Engineer: The target is a NIF system FeS cluster assembly NifU N-terminal domain-containing protein from Thermoplasmata.

Target sequence: MLIHLKIVIFDSLIRLEGEKMSDYNQKLLKHFLNPRNVGVIENPDGFARIENPINGYTTDISLKVEDGHIQDIKFKTYGCTVTIASASALTDLVKGKNLKEIVNNRKYLVTIFELMRGELGDIPEKNWHCLPTSILTLYTAILDYYNRKNDEKKIVQIKKILNDINNYFIAKQKEFET

Starting minibinder: TALDFFRAIAEDPTLTLRERRHSYEAVLDLYRILKAMGADEESIEEAKRIGEIIARQMERQRRQ

Predicted starting complex, target first:
Amino acid sequence: MLIHLKIVIFDSLIRLEGEKMSDYNQKLLKHFLNPRNVGVIENPDGFARIENPINGYTTDISLKVEDGHIQDIKFKTYGCTVTIASASALTDLVKGKNLKEIVNNRKYLVTIFELMRGELGDIPEKNWHCLPTSILTLYTAILDYYNRKNDEKKIVQIKKILNDINNYFIAKQKEFET
Amino acid sequence: TALDFFRAIAEDPTLTLRERRHSYEAVLDLYRILKAMGADEESIEEAKRIGEIIARQMERQRRQ
Repeated sequence: MLIHLKIVIFDSLIRLEGEKMSDYNQKLLKHFLNPRNVGVIENPDGFARIENPINGYTTDISLKVEDGHIQDIKFKTYGCTVTIASASALTDLVKGKNLKEIVNNRKYLVTIFELMRGELGDIPEKNWHCLPTSILTLYTAILDYYNRKNDEKKIVQIKKILNDINNYFIAKQKEFET
Repeated sequence: TALDFFRAIAEDPTLTLRERRHSYEAVLDLYRILKAMGADEESIEEAKRIGEIIARQMERQRRQ
């Protein structure tokens, strides 16, 4: 009985809300419809699970490191369309990259944001938080890797980057609340 | 593919109610997108079926 009611609500929601397709550009849809790097790495070298502070969606990133490079990277999320597309784009961008390049230069954070915007196109304003959440999850997984290695210099560097991402969240959230 | 992604979610018995609710919302988006772009009926119907499976799982989980 309640299952039937939810099926009826599903169809009604589609009819009432109308067309939402125009909010998503073709670059974003490419990643959503065929997401890259979906899954979980067994026995990863670094792992993170992050709950998006705006909507409560969780994203997992697991990675393998070989010769100082991200040899493999996977994501798992139970998030919205833009969350899936963001994680797909981000993991594809960093796969194979040198960890020292990603961690040693705080300006690399700006580079990742720019590359993701190029790969995904214009993100709907309401979904602004999906990109920085994916990036936060990535750097948290890299932090986990260096925590396991007891590399205190890298740990300090990554914590500064994480603080920059959190400050971005705070500033951006204030902008939409005012 | 997005269909493969959400089919795997529908088949996963370990998800929390919150995780299923969020996935249901994303499958709704998939269904709308497929309809709007004129995808083949088999794909549209599979997205609908996946959404119905997730909704049923949410109902079972809510009762427990």

Analyst: All the structures and outcomes here are computed predictions about the interface, not measurements.

Engineer: What happens with Ala26 to Ile, Ile33 to Leu and Glu52 to Met in the binder?

Analyst: The modelled interface deteriorates sharply, and the variant has no reliable placement. In the starting design, our incumbent, helix 2 sets Ala26 against target Cys80 and Ile33 among target Met21, Tyr24, Leu29, Phe32 and Leu33. Extra bulk at 26 or a different shape at 33 could spoil that fit. Glu52, in helix 3, only grazes the target.

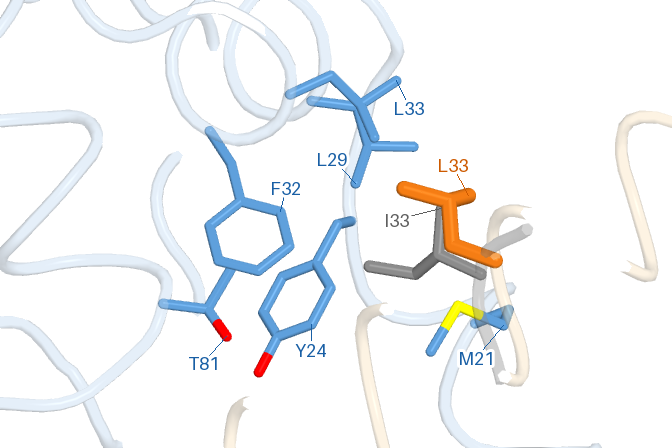
Binder Ile33 to Leu near target Met21, Tyr24 and Phe32, with the old side chain gray, the new one orange and target residues blue. Only one of the repeated predictions is pictured each time, with dashes for its possible hydrogen bonds; a bond that most other predictions lack is treated as absent in the text.

Engineer: How about Leu30 to Gln with Glu52 to Asp?

Analyst: That is a poorer predicted binder, with an uncertain position on the target. Leu30, in helix 2, rests on target Phe32. A polar amide probably suits that aromatic surface less well, though Asp52 may contribute too.

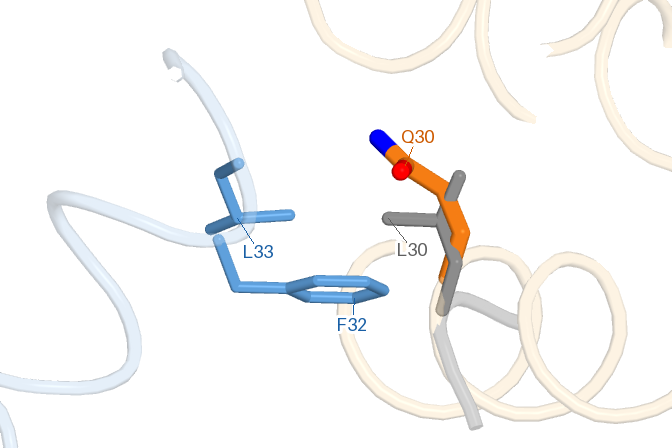
Binder Leu30 to Gln beside target Phe32 and Leu33.

Engineer: And Phe5 to Ser, Asp12 to Leu and Ser23 to Asn?

Analyst: Together they are expected to hurt badly, and no dependable binding arrangement emerges. Phe5, in helix 1, covers target Val38 and Ile84, which serine is probably too small and polar to do. Asp12 and Ser23 make only glancing contact around target Tyr78.

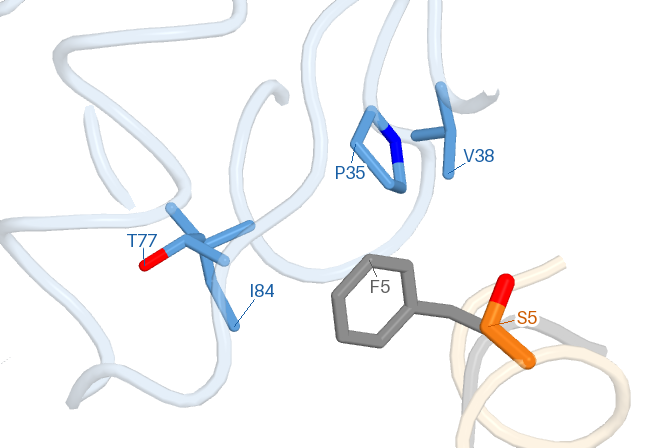
Binder Phe5 to Ser near target Val38, Thr77 and Ile84.

Engineer: What about Arg18 to Leu, Glu19 to Pro and Tyr24 to Gln?

Analyst: The modelled interface deteriorates, and the new contacts are uncertain. In the incumbent's helix 2, Arg18 forms a salt bridge with target Glu51, Glu19 lies against target Tyr78, and Tyr24 meets target Phe10. Proline might also disturb the helix, but the effects cannot be separated.

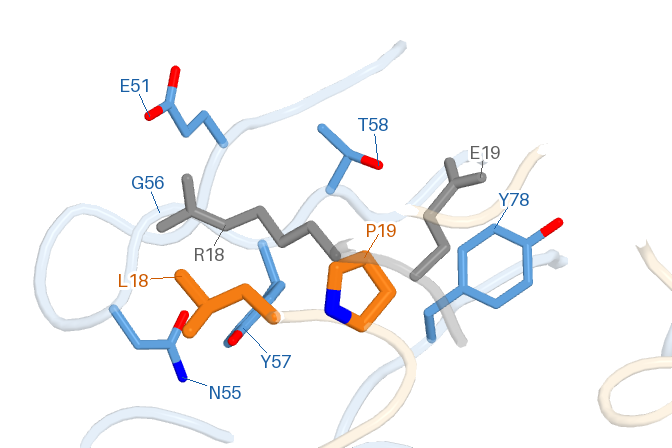
Binder Arg18 to Leu and Glu19 to Pro near target Glu51 and Tyr78.

Engineer: Suppose we take His22 to Tyr and Ile33 to Phe?

Analyst: We get a much poorer predicted binder that finds no settled position. His22 originally leans on target Tyr57, while Ile33 fills the hydrophobic patch around target Phe32. Both replacements are larger, so crowding is plausible at either site.

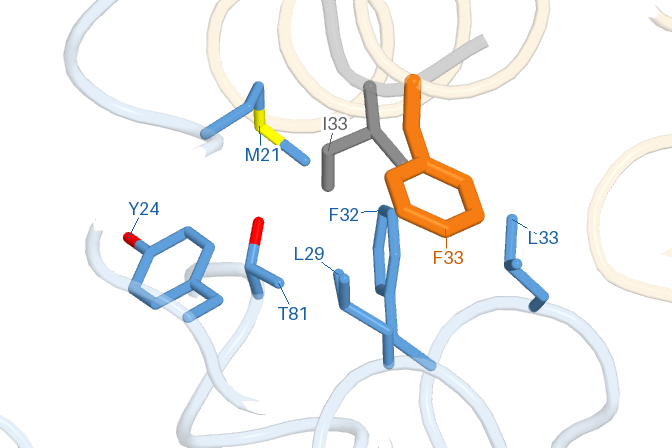
Binder Ile33 to Phe among target Met21, Tyr24, Leu29, Phe32 and Leu33.

Engineer: How does Ala2 to Leu fare alongside Glu52 to Asp?

Analyst: The pair is expected to hurt greatly, leaving the binder's placement in doubt. Ala2, in helix 1, nestles against target Leu33, and their backbones share a hydrogen bond. Leucine may be too big for such a close approach, although Asp52 again clouds the attribution.

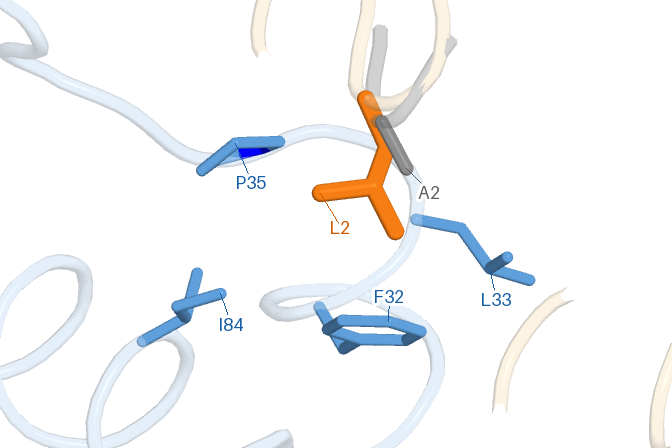
Binder Ala2 to Leu near target Leu33 and Pro35, with the variant overlaid on the earlier design's pose.

Engineer: Next, Phe6 to Ile, Leu15 to Met and Met37 to Lys?

Analyst: This is a poorer predicted binder, without a trustworthy complex to inspect. In the incumbent, Phe6 contacts target Phe32 and Ile84, Leu15 reaches from a loop to target Tyr78, and Met37 covers target Leu33. Losing a ring or putting charge beside a leucine could each weaken this nonpolar packing.

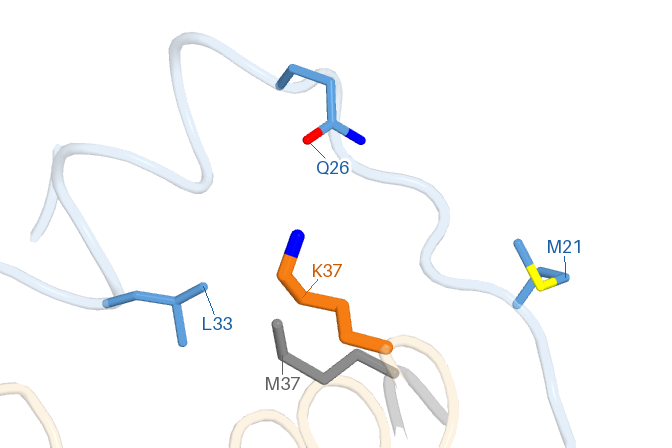
Binder Met37 to Lys near target Met21, Gln26 and Leu33.

Engineer: What do Leu30 to Val, Tyr31 to Asp and Arg32 to Gln do?

Analyst: The modelled interface deteriorates severely, with no clear docking position. Valine has less reach than Leu30 toward target Phe32, aspartate replaces the ring lying on target Ile14, and glutamine cannot keep Arg32's salt bridge to target Glu17. Any of these might matter.

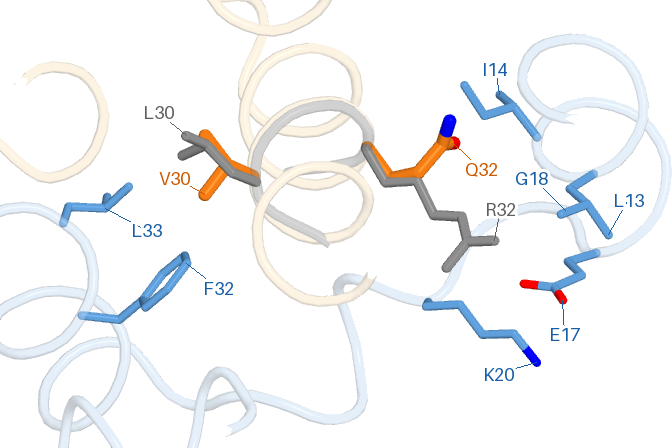
Binder Leu30 to Val and Arg32 to Gln near target Phe32 and Glu17, with the variant superimposed on the earlier design's pose.

Engineer: And Leu30 to Tyr with Glu59 to Asp?

Analyst: They are expected to hurt, and the geometry is unresolved. Tyrosine may be too bulky for Leu30's place beside target Phe32. In helix 3, aspartate shortens a side chain that touches target Leu2 and Ile3.

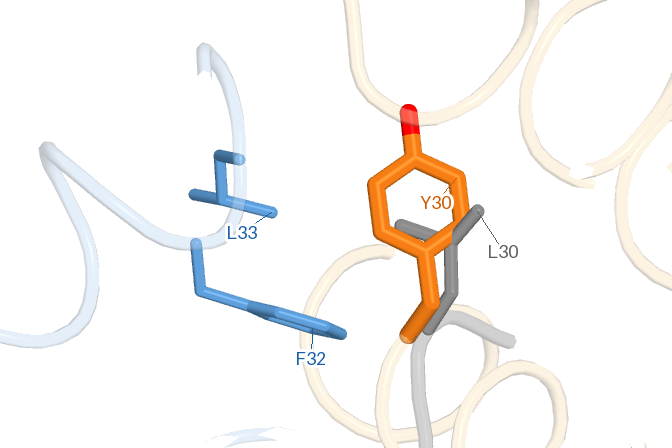
Binder Leu30 to Tyr next to target Phe32 and Leu33.

Engineer: What follows from Glu19 to Ile, Leu28 to Ala and Glu52 to Arg?

Analyst: A poorer predicted binder, whose orientation is unclear. Leu28 normally lies against target Phe10 and Ile14, and alanine offers much less hydrophobic surface. The variant also alters the side chain facing target Tyr78 and reverses the charge at binder position 52, so the cause stays open.

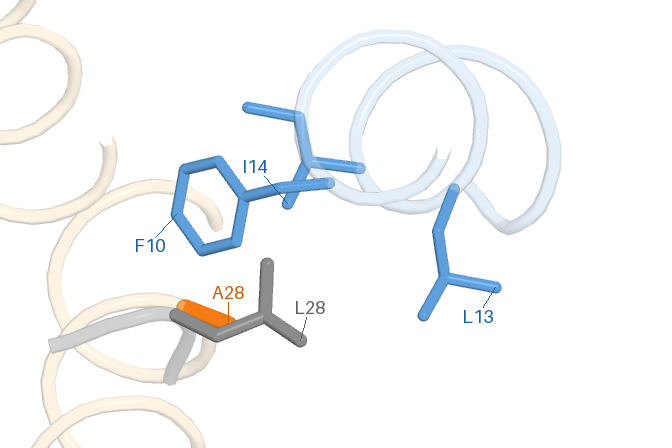
Binder Leu28 to Ala near target Phe10, Leu13 and Ile14.

Engineer: How about Ala26 to His with Leu30 to Tyr?

Analyst: The modelled interface deteriorates heavily, and the binder cannot be placed reliably. Rings replace the compact side chains facing target Cys80 and Phe32. Both variants that enlarge Ala26 fare very poorly, suggesting little room there, though neither isolates it.

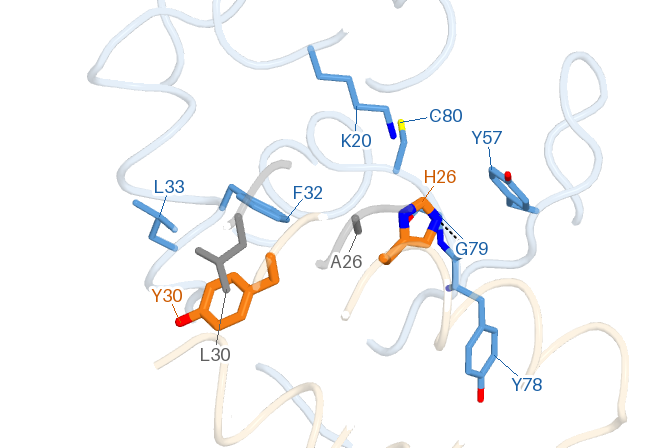
Binder Ala26 to His and Leu30 to Tyr near target Cys80 and Phe32.

Engineer: What about Phe5 to Tyr and Ala26 to Gly?

Analyst: This is a better predicted binder and becomes the incumbent. Tyr5 keeps the ring contacts with target Val38 and Ile84 and adds a hydrogen bond to the backbone of target Thr77. Gly26 only brushes target Phe32, Gly79 and Cys80, perhaps easing a tight spot. Either substitution could explain the gain, which comes despite binder Asp29 losing its hydrogen bond to target Tyr24.

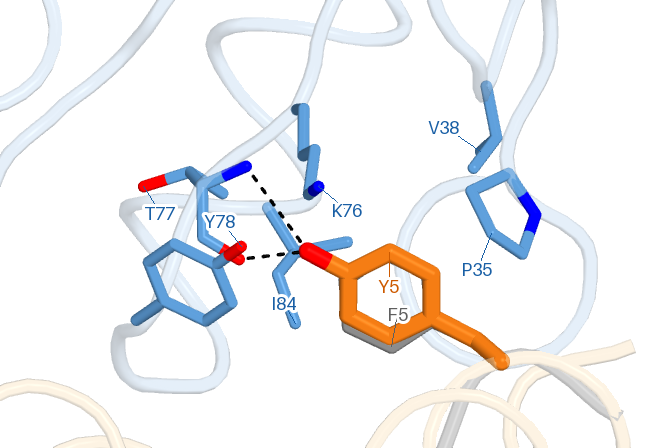
Binder Phe5 to Tyr near target Val38, Thr77 and Ile84.

Engineer: From there, Arg18 to Gln, Val27 to Ile and Asp29 to Arg?

Analyst: The modelled interface improves, so all three carry forward. Asp29 hydrogen-bonds to target Thr81 but sits near the like charge of target Glu17. Arg29 instead forms a salt bridge with target Glu19, touches target Leu16, and hydrogen-bonds to target Tyr57 and the backbone of Gly79. A long, positive side chain seems to suit this acidic neighborhood.

Gln18 gives up the bonds to target Glu51 and Gly56, and position 27 has no lasting contact before or after. The binder also shifts: its Tyr24 moves from target Phe10 to Ile9, its Glu25 picks up target Ser12 and Arg15, and its Tyr5 and Phe6 leave target Ile84 and Phe32, respectively. Arg29 is therefore a likely contributor, but not an isolated one.

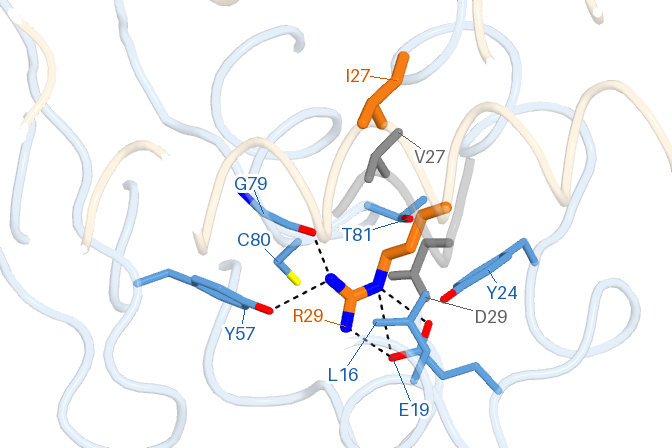
Binder Asp29 to Arg and Val27 to Ile, with target Glu19, Tyr57 and Gly79.

Engineer: And Thr1 to Ser with Met58 to Tyr?

Analyst: These are expected to help, and both join the incumbent. The contacts do not explain why. Ser1 skims target Leu33, Asn34 and Pro35 just as threonine does, and Tyr58 loses methionine's contact with target Val8. Binder Leu15 and Glu25 also lose their packing against target Tyr78 and Leu16, respectively.

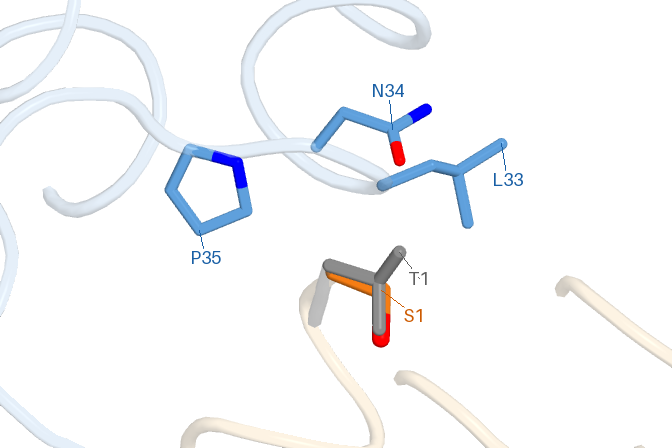
Binder Thr1 to Ser near target Leu33, Asn34 and Pro35.

Engineer: What happens with Ile33 to Glu and Arg56 to His?

Analyst: It is a far poorer predicted binder, with no convincing placement. Arg56 has no persistent target contact, so suspicion falls on putting a charge among target Met21, Tyr24, Leu29 and Phe32. Variants with leucine or phenylalanine here also fare badly, so shape probably matters as well as hydrophobicity.

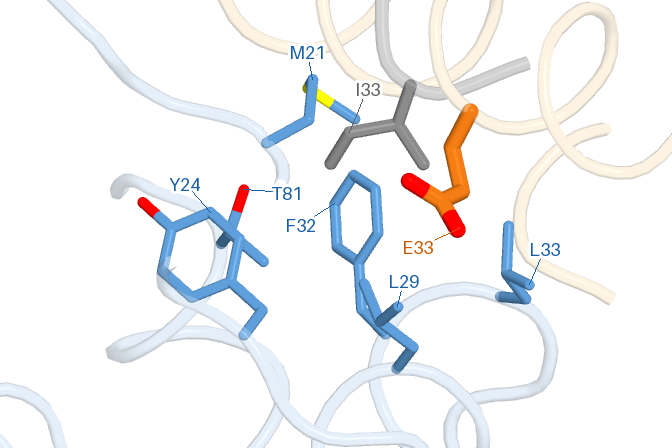
Binder Ile33 to Glu among target Met21, Tyr24, Leu29 and Phe32.

Engineer: How about Phe6 to Tyr, Ser23 to Ala and Glu25 to Ser?

Analyst: The modelled interface deteriorates greatly. Phe6 sits against target Ile84, whereas Tyr6 hardly reaches it. Ala23 keeps the contact with target Tyr78, but Ser25 trades glutamate's hydrogen bond to target Tyr57 for one to Ser12. Binder Arg29 loses its bond to target Gly79, and binder Ile33 leaves target Tyr24. New contacts from binder Arg29 to target Cys80 and binder Arg32 to target Glu19 apparently fail to compensate.

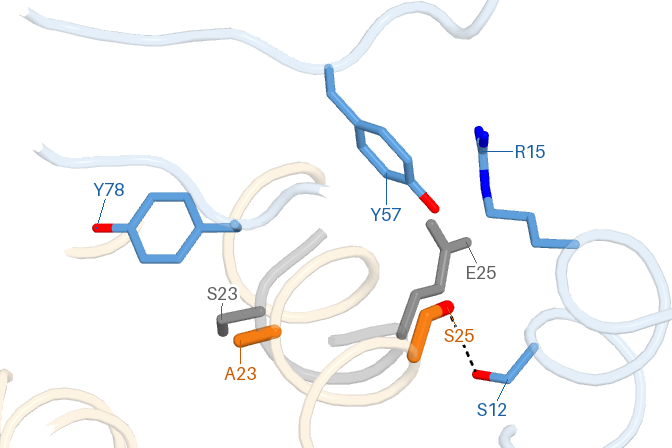
Binder Glu25 to Ser and Ser23 to Ala near target Ser12, Tyr57 and Tyr78.

Engineer: And Glu59 to Gln with Arg63 to Met?

Analyst: Predicted binding is essentially unchanged, so the incumbent stays. Gln59 exchanges contact with target Leu2 for a hydrogen bond to the backbone of target Met1. It also touches target His4, as does Met63, where arginine has no stable partner. These contacts at the target's chain end seem to add little overall.

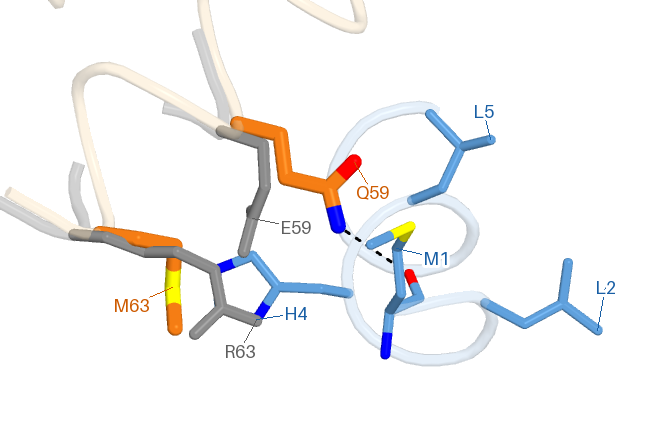
Binder Glu59 to Gln and Arg63 to Met near target Met1, Leu2 and His4.

Engineer: Which design comes out best overall?

Analyst: The incumbent carrying Ser1, Tyr5, Gln18, Gly26, Ile27, Arg29 and Tyr58. It is a far better predicted binder than the start, and its interface is modelled with confidence.

Final sequence: SALDYFRAIAEDPTLTLQERRHSYEGILRLYRILKAMGADEESIEEAKRIGEIIARQYERQRRQ

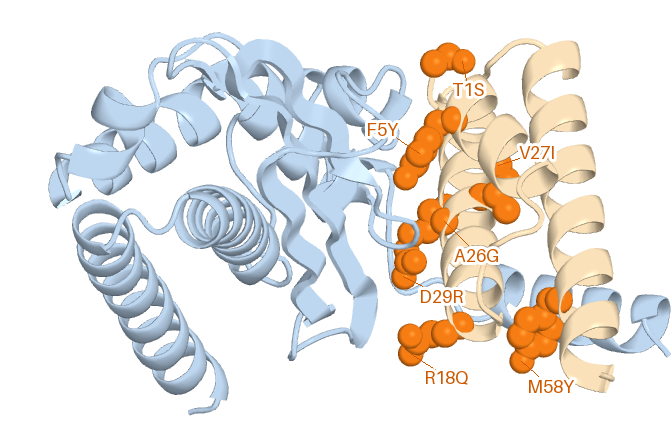
The whole final complex, with the target pale blue, the binder pale orange and side chains that differ from the start as orange spheres.

Engineer: So what does this target want from a binder?

Analyst: The predictions favor a closely fitted hydrophobic core. Binder Ile33 fills the patch of target Met21, Tyr24, Leu29 and Phe32, supported by Leu30 on target Phe32, Ala36 on target Met21 and Met37 on target Leu33. Helix 1 contributes a small Ala2 against target Leu33, Phe6 on target Ile84, and Tyr5, whose ring covers target Val38 while its hydroxyl can reach the Thr77 backbone.

Around that core, they favor very little bulk at binder position 26, a long, positive Arg29 toward target Glu19, Tyr57 and Gly79, and Glu25 bonding to target Tyr57. Binder Asp12 and Glu19 add salt bridges to target Lys76 and Arg49, while binder Ile9, Glu19 and Ser23 surround target Tyr78.

They argue against enlarging binder positions 2 or 26, stripping the rings from 5 or 6, adding a hydroxyl at 6, and changing the shape or polarity of 30 or 33. Since every variant combines substitutions, each of these single-position preferences remains an inference.